The starting design is a helical minibinder of 94 residues, set against a DUF3168 domain-containing protein from Nitratidesulfovibrio.

Target sequence: MSGVDFEQVMQAALAADAGVAGIVSRRIFPLSAPKGAPLPFITYQRVSGAPEAVLDGDAPCERISIQIDAWAKTYAEAKRLAKAVRGVMTGAEFAAELDEDRDLSDEEARVCRVSMDFIVWA

Starting design: SDKLAERFEEFIKGKSPAQRAFFKNQYLNMQDMFEAILAKGDEEAAEDYREDLLEQLKEHPSMQEFYEFLKENGEDPEDLLEELAEKAKAKAAQ

Predicted complex (target, then binder):
Amino acid sequence: MSGVDFEQVMQAALAADAGVAGIVSRRIFPLSAPKGAPLPFITYQRVSGAPEAVLDGDAPCERISIQIDAWAKTYAEAKRLAKAVRGVMTGAEFAAELDEDRDLSDEEARVCRVSMDFIVWA
Amino acid sequence: SDKLAERFEEFIKGKSPAQRAFFKNQYLNMQDMFEAILAKGDEEAAEDYREDLLEQLKEHPSMQEFYEFLKENGEDPEDLLEELAEKAKAKAAQ
Repeated sequence: MSGVDFEQVMQAALAADAGVAGIVSRRIFPLSAPKGAPLPFITYQRVSGAPEAVLDGDAPCERISIQIDAWAKTYAEAKRLAKAVRGVMTGAEFAAELDEDRDLSDEEARVCRVSMDFIVWA
Repeated sequence: SDKLAERFEEFIKGKSPAQRAFFKNQYLNMQDMFEAILAKGDEEAAEDYREDLLEQLKEHPSMQEFYEFLKENGEDPEDLLEELAEKAKAKAAQ
């Protein structure tokens, strides 16, 4: 299954999760959100890279690296959304590994972001 | 009367359940965003959004298939997005 198919399956799973949907509704955007999009929302993008046989020389699957950002007005809300996203991504369907996360929040400006890098083997 | 909606329904026919859910979410998000932006009267932001959408359709791997489908069926994706924005503007004026 190609990486394009993975992103589509992932987005659909995030949108179907009650914890995620209860926070962002359908606001899950590829790459960036439109100007004026109401917070909170999620953005995601596949991190481009050459396929790697990093685990073994004949790996039966593809290593997918994907960035998912949780955007909200407050740090607490962004962290709560990030937790819901991690629950979906690290659960049984994707079994993703959280490689890194970064808190890029500015509560004075009321724009808070938790950025998460996931590794998925598909 | 709504060419984009008609083509969209044709496009998702035969897609897997997950793909249909993905595309329906993107389509509904697009409508929601135009309506929200135009309810504020921010036509410059709506134009910026339309341009961003067109670029995403052309360039983003998960969206390119729909863009190519529209072109293969003789549609101009830019015109169709403009029509959608006009409908959202009219709805916001009610």

The binder's second helix supplies most of the interface. Its Gln19 and Phe22 meet a target helix around Gln8 and Gln11, while its Leu28, Asn29 and Asp32 gather at target Arg26. Binder Met33, Asp48, Tyr49 and His60 follow the target's stretch from Phe29 to Pro38, and the backbone of binder Ser62 hydrogen-bonds to target Gln8.

All structures and verdicts here come from computation, with no affinity ever measured. Mutations are always in the binder, and each mutant is compared with the parent sequence, the best design up to that point.

We begin with Asn25Ile, Gln26Leu and Tyr49Ser, whose joint predicted effect on binding is strongly unfavorable. In the parent, the first two residues only graze the target near Gln11, while Tyr49 rests against target Pro34. The mutant cannot be placed reliably, and we cannot separate the loss of the ring from the loss of the amides.

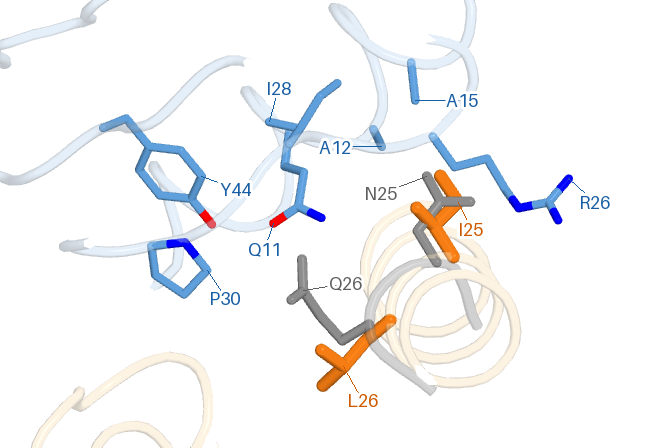
Asn25Ile and Gln26Leu near target Gln11, Arg26 and Ile28, with old side chains gray, new ones orange and target residues blue. These views use one predicted model apiece and draw its polar contacts as dashes; the text goes by what most predictions agree on, which may be fewer bonds.

If we make Gln19Ile, Phe22Leu and Lys40Ile, the parent is predicted to remain much the better binder. Isoleucine cannot reproduce Gln19's side-chain hydrogen bond to target Gln8, and leucine offers less surface than Phe22. Lys40 only skims target Gly36. No dependable complex emerges, and any of the three could contribute.

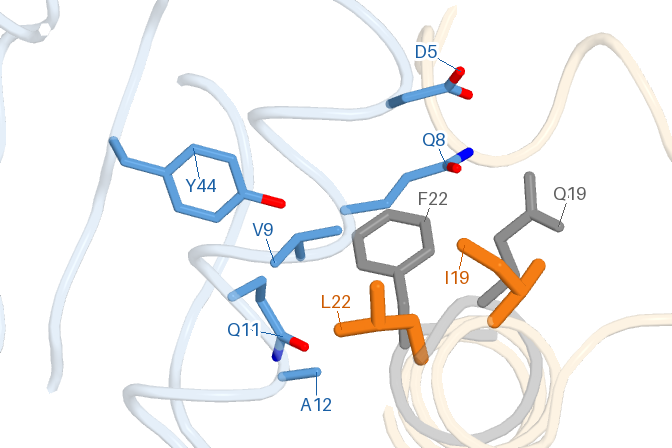
Phe22Leu and Gln19Ile, overlaid on the parent's pose, beside target Gln8 and Gln11.

Against the target, Ser62Val is predicted to perform worse than the parent. Serine's hydrogen bond to target Gln8 uses its backbone, which valine shares, but the mutant's placement is too uncertain to show what changes.

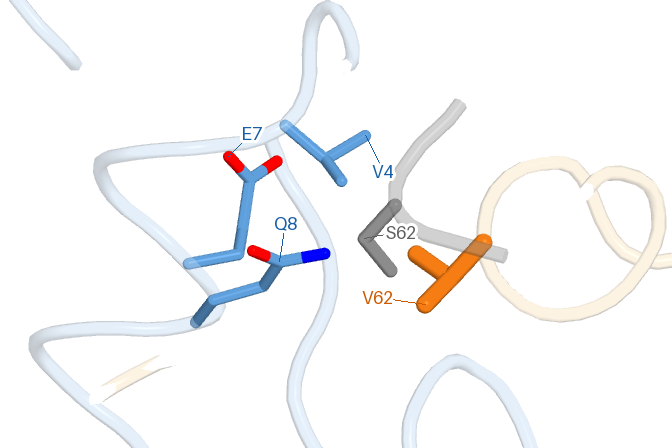
Ser62Val beside target Val4, Glu7 and Gln8.

For Phe22Gln, the predicted effect is strongly unfavorable, and no trustworthy binding arrangement is found. The parent's ring lies against target Gln8 and Gln11. This lone mutation suggests that a broad nonpolar face matters here, even though its neighbors on the target are polar.

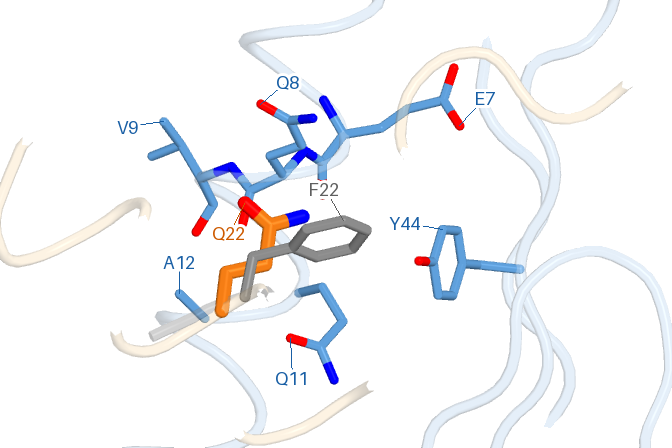
Phe22Gln, superimposed on the parent's pose, near target Gln8 and Gln11.

With Phe22Leu, Asn25Gln and Gln56Leu, the parent is expected to stay far ahead. The ring is again removed, and the other mutations alter residues that brush the target, Asn25 near Gln11 and Gln56 near Pro30 and Ser32. The mutant has no reliable placement. This fits a need for Phe22, although leucine is never tested alone.

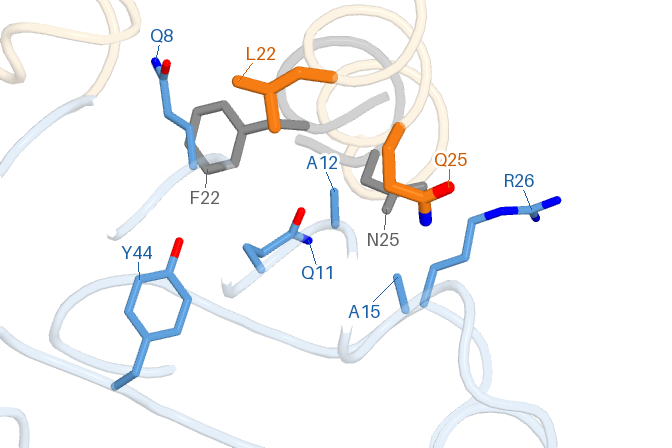
Phe22Leu and Asn25Gln near target Gln8, Gln11 and Arg26.

Lys40Arg performs on par with the parent in the prediction. Lysine grazes target Gly36, and arginine keeps the charge and grazes Lys35 as well. Binder Met33 loses touch with target Pro38, at no evident net cost.

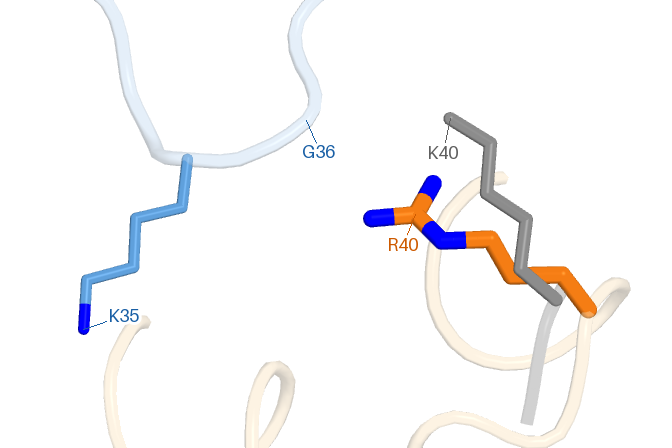
Lys40Arg beside target Lys35 and Gly36.

The computed effect of Ala21Gly is neutral. Either residue makes only glancing contact with target Ala12. Elsewhere, binder Asp52 gains contacts with target Pro34 and Lys35, while binder Asn29 loses its backbone bond to target Arg26 and its contact with Phe29. These shifts may offset each other.

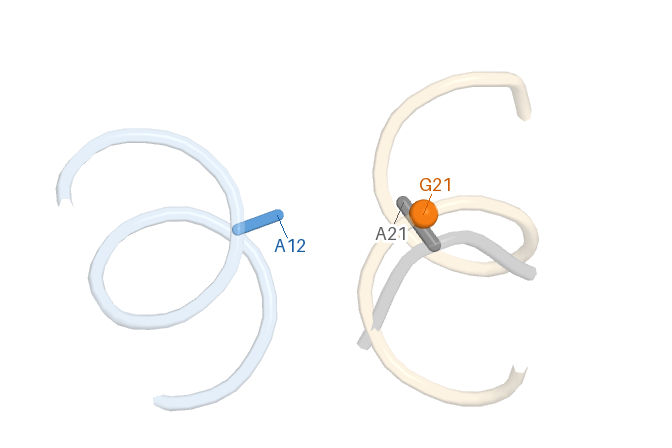
Ala21Gly opposite target Ala12.

If we introduce Asp52Tyr, the parent is predicted to be outperformed by a wide margin. The parent's aspartate has no lasting target contact. Tyrosine hydrogen-bonds to the backbone of target Ser32 and lies along Ser32, Ala33 and Pro34. Its ring probably covers loop surface that a short carboxylate cannot. Although binder Asn29 slips away from target Phe29, this mutant becomes the parent.

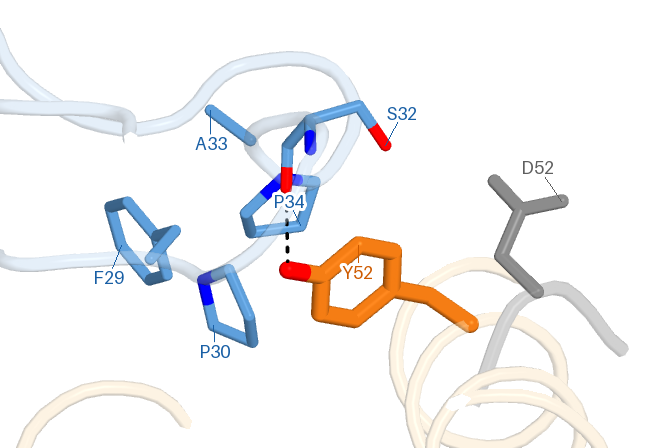
Asp52Tyr along target Ser32, Ala33 and Pro34.

Asp32Ser is predicted to perform worse than this new parent. A salt bridge with target Arg26 becomes an ordinary hydrogen bond. Since the partners still touch, the likely loss is the charge pairing.

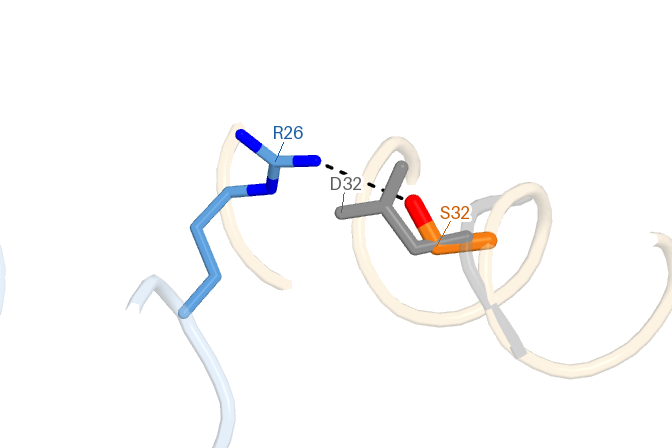
Asp32Ser facing target Arg26.

Ser62Val, now tried alongside Tyr52, has a strongly unfavorable predicted effect. Valine still touches target Gln8, but the backbone hydrogen bond disappears. In this setting, the branched side chain may hold the backbone out of position.

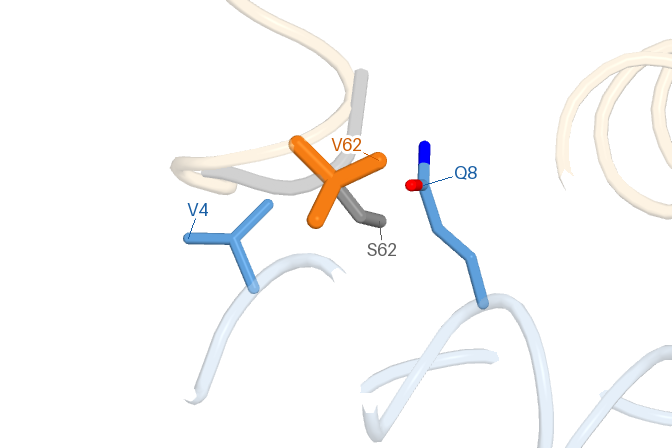
Ser62Val next to target Val4 and Gln8.

With Glu44Lys, the parent is expected to be matched as a binder, and it is retained. Neither side chain contacts the target persistently, which probably explains why reversing the charge matters so little.

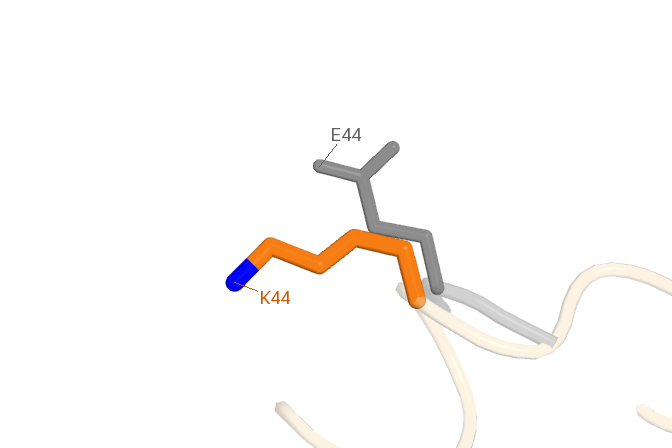
Glu44Lys, with no target residue near enough to draw.

Asn29Gln performs better than the parent in the prediction. Asparagine touches target Arg26 and hydrogen-bonds to its backbone. Glutamine keeps that bond, adds one to the backbone of target Ile28, and leans on Phe29 instead of Arg26. The extra methylene appears to give the amide the reach it needs. We carry Gln29 forward.

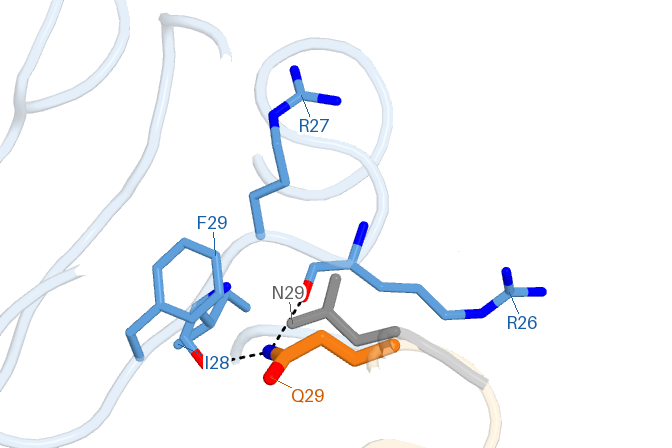
Asn29Gln beside target Arg26, Ile28 and Phe29.

For Gln26Glu, the predicted effect is essentially nil, so Gln26 stays. Light contact with target Gln11 and Ile28 gives way to a hydrogen bond with Gln11. A new bond need not be a net gain, perhaps because a carboxylate is costly to pull out of water.

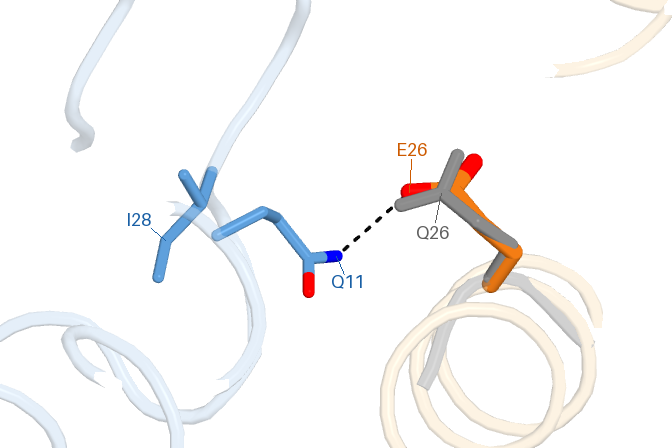
Gln26Glu near target Gln11 and Ile28.

If we make His60Phe, the parent is predicted to remain the better binder. Both rings lie against target Pro30 and Leu31. Binder Ala18 and Asp48 gain packing with target Val9 and Lys35, respectively, but binder Met33 loses target Ala37 and Pro38. The local contacts do not explain the decline, though the binder may be shifting.

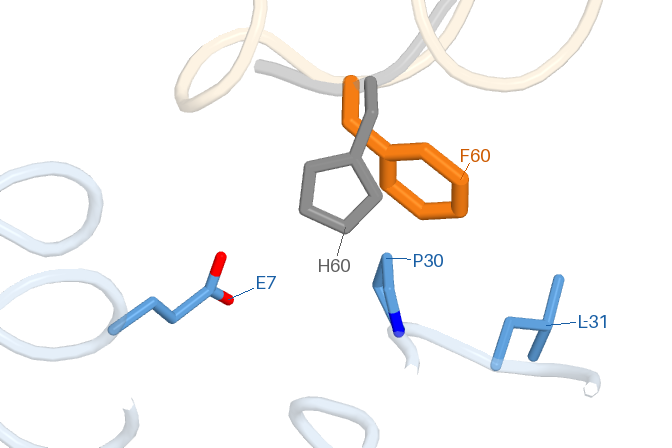
His60Phe against target Pro30 and Leu31.

Together, Glu44Lys, His60Ser and Ser62Val are predicted to perform better than the parent. Lys44 remains clear of the target, and Ser60 only skims target Pro30 and Leu31, where histidine sat snugly. Val62 now nestles against target Val4, Gln8 and Pro30 while keeping the backbone bond to Gln8. Binder Ala18 also reaches target Val9, and binder Gln19 bonds to target Asp5.

Why does valine fare differently here? Shrinking residue 60 may make room for it, but His60Ser is never tested alone, and Gln29 has also arrived since valine was last tried. The credit belongs to the combination, and all three mutations enter the parent.

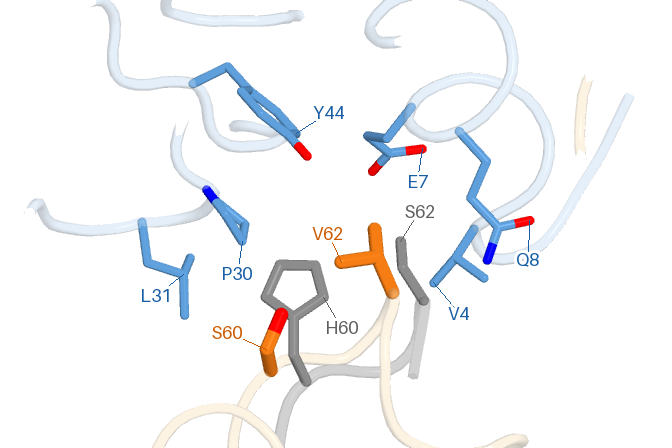
Ser62Val and His60Ser around target Val4, Gln8, Pro30 and Leu31.

The reversion Tyr52Asp has a strongly unfavorable predicted effect. Aspartate still touches target Pro34 but gives up Ala33 and the backbone bond to Ser32. Binder Gln56 also loses its bond to the backbone of target Pro30, and a new contact between binder Val62 and target Glu7 does not compensate. Tyrosine thus appears important in both backgrounds tested.

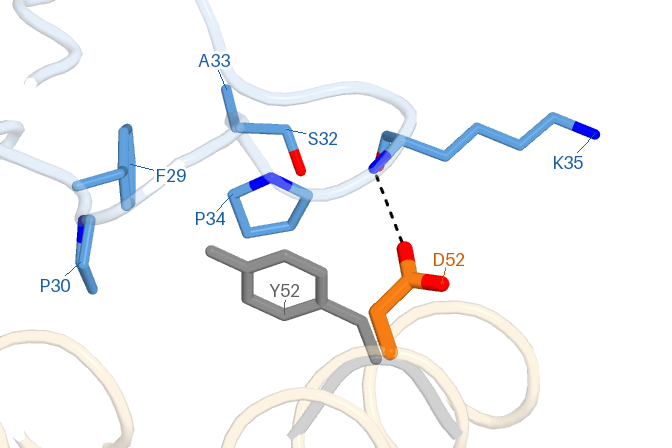
Tyr52Asp beside target Ser32, Ala33 and Pro34.

The best design overall therefore carries Asn29Gln, Glu44Lys, Asp52Tyr, His60Ser and Ser62Val. Its interface is modelled with confidence, and it is predicted to bind far better than the starting design.

Final design: SDKLAERFEEFIKGKSPAQRAFFKNQYLQMQDMFEAILAKGDEKAAEDYREYLLEQLKESPVMQEFYEFLKENGEDPEDLLEELAEKAKAKAAQ

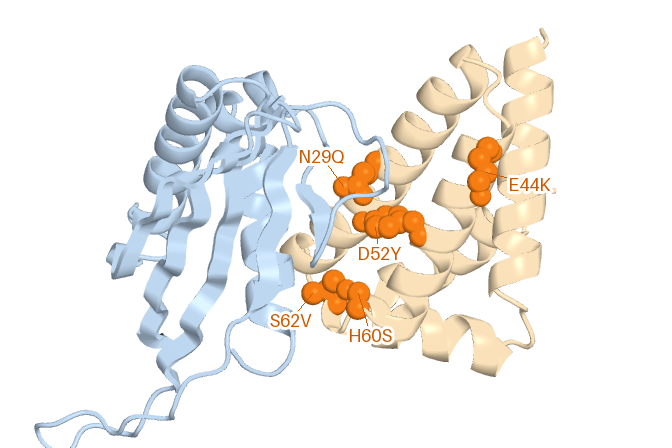
The whole final complex, with the target pale blue, the binder pale orange and side chains that differ from the start as orange spheres.

What does this target want from a binder? The predictions most clearly favor aromatic side chains at two binder positions: Phe22 against target Gln8 and Gln11, and Tyr52 along the target loop from Ser32 to Pro34. They also favor a negative charge at position 32 for target Arg26, and an amide at 29 long enough to reach the target backbone at Arg26 and Ile28. Binder Gln19, Met33, Asp48 and Tyr49 maintain supporting contacts, though none is tested alone.

Valine at binder position 62 is favored only in the combination that includes a small serine at 60, where its backbone bond to target Gln8 survives. The mutations tried singly at 21, 26, 40 and 44 make little predicted difference. The predictions argue against giving up the ring at 22 or 52, neutralizing Asp32, putting phenylalanine at 60, or introducing Val62 on its own.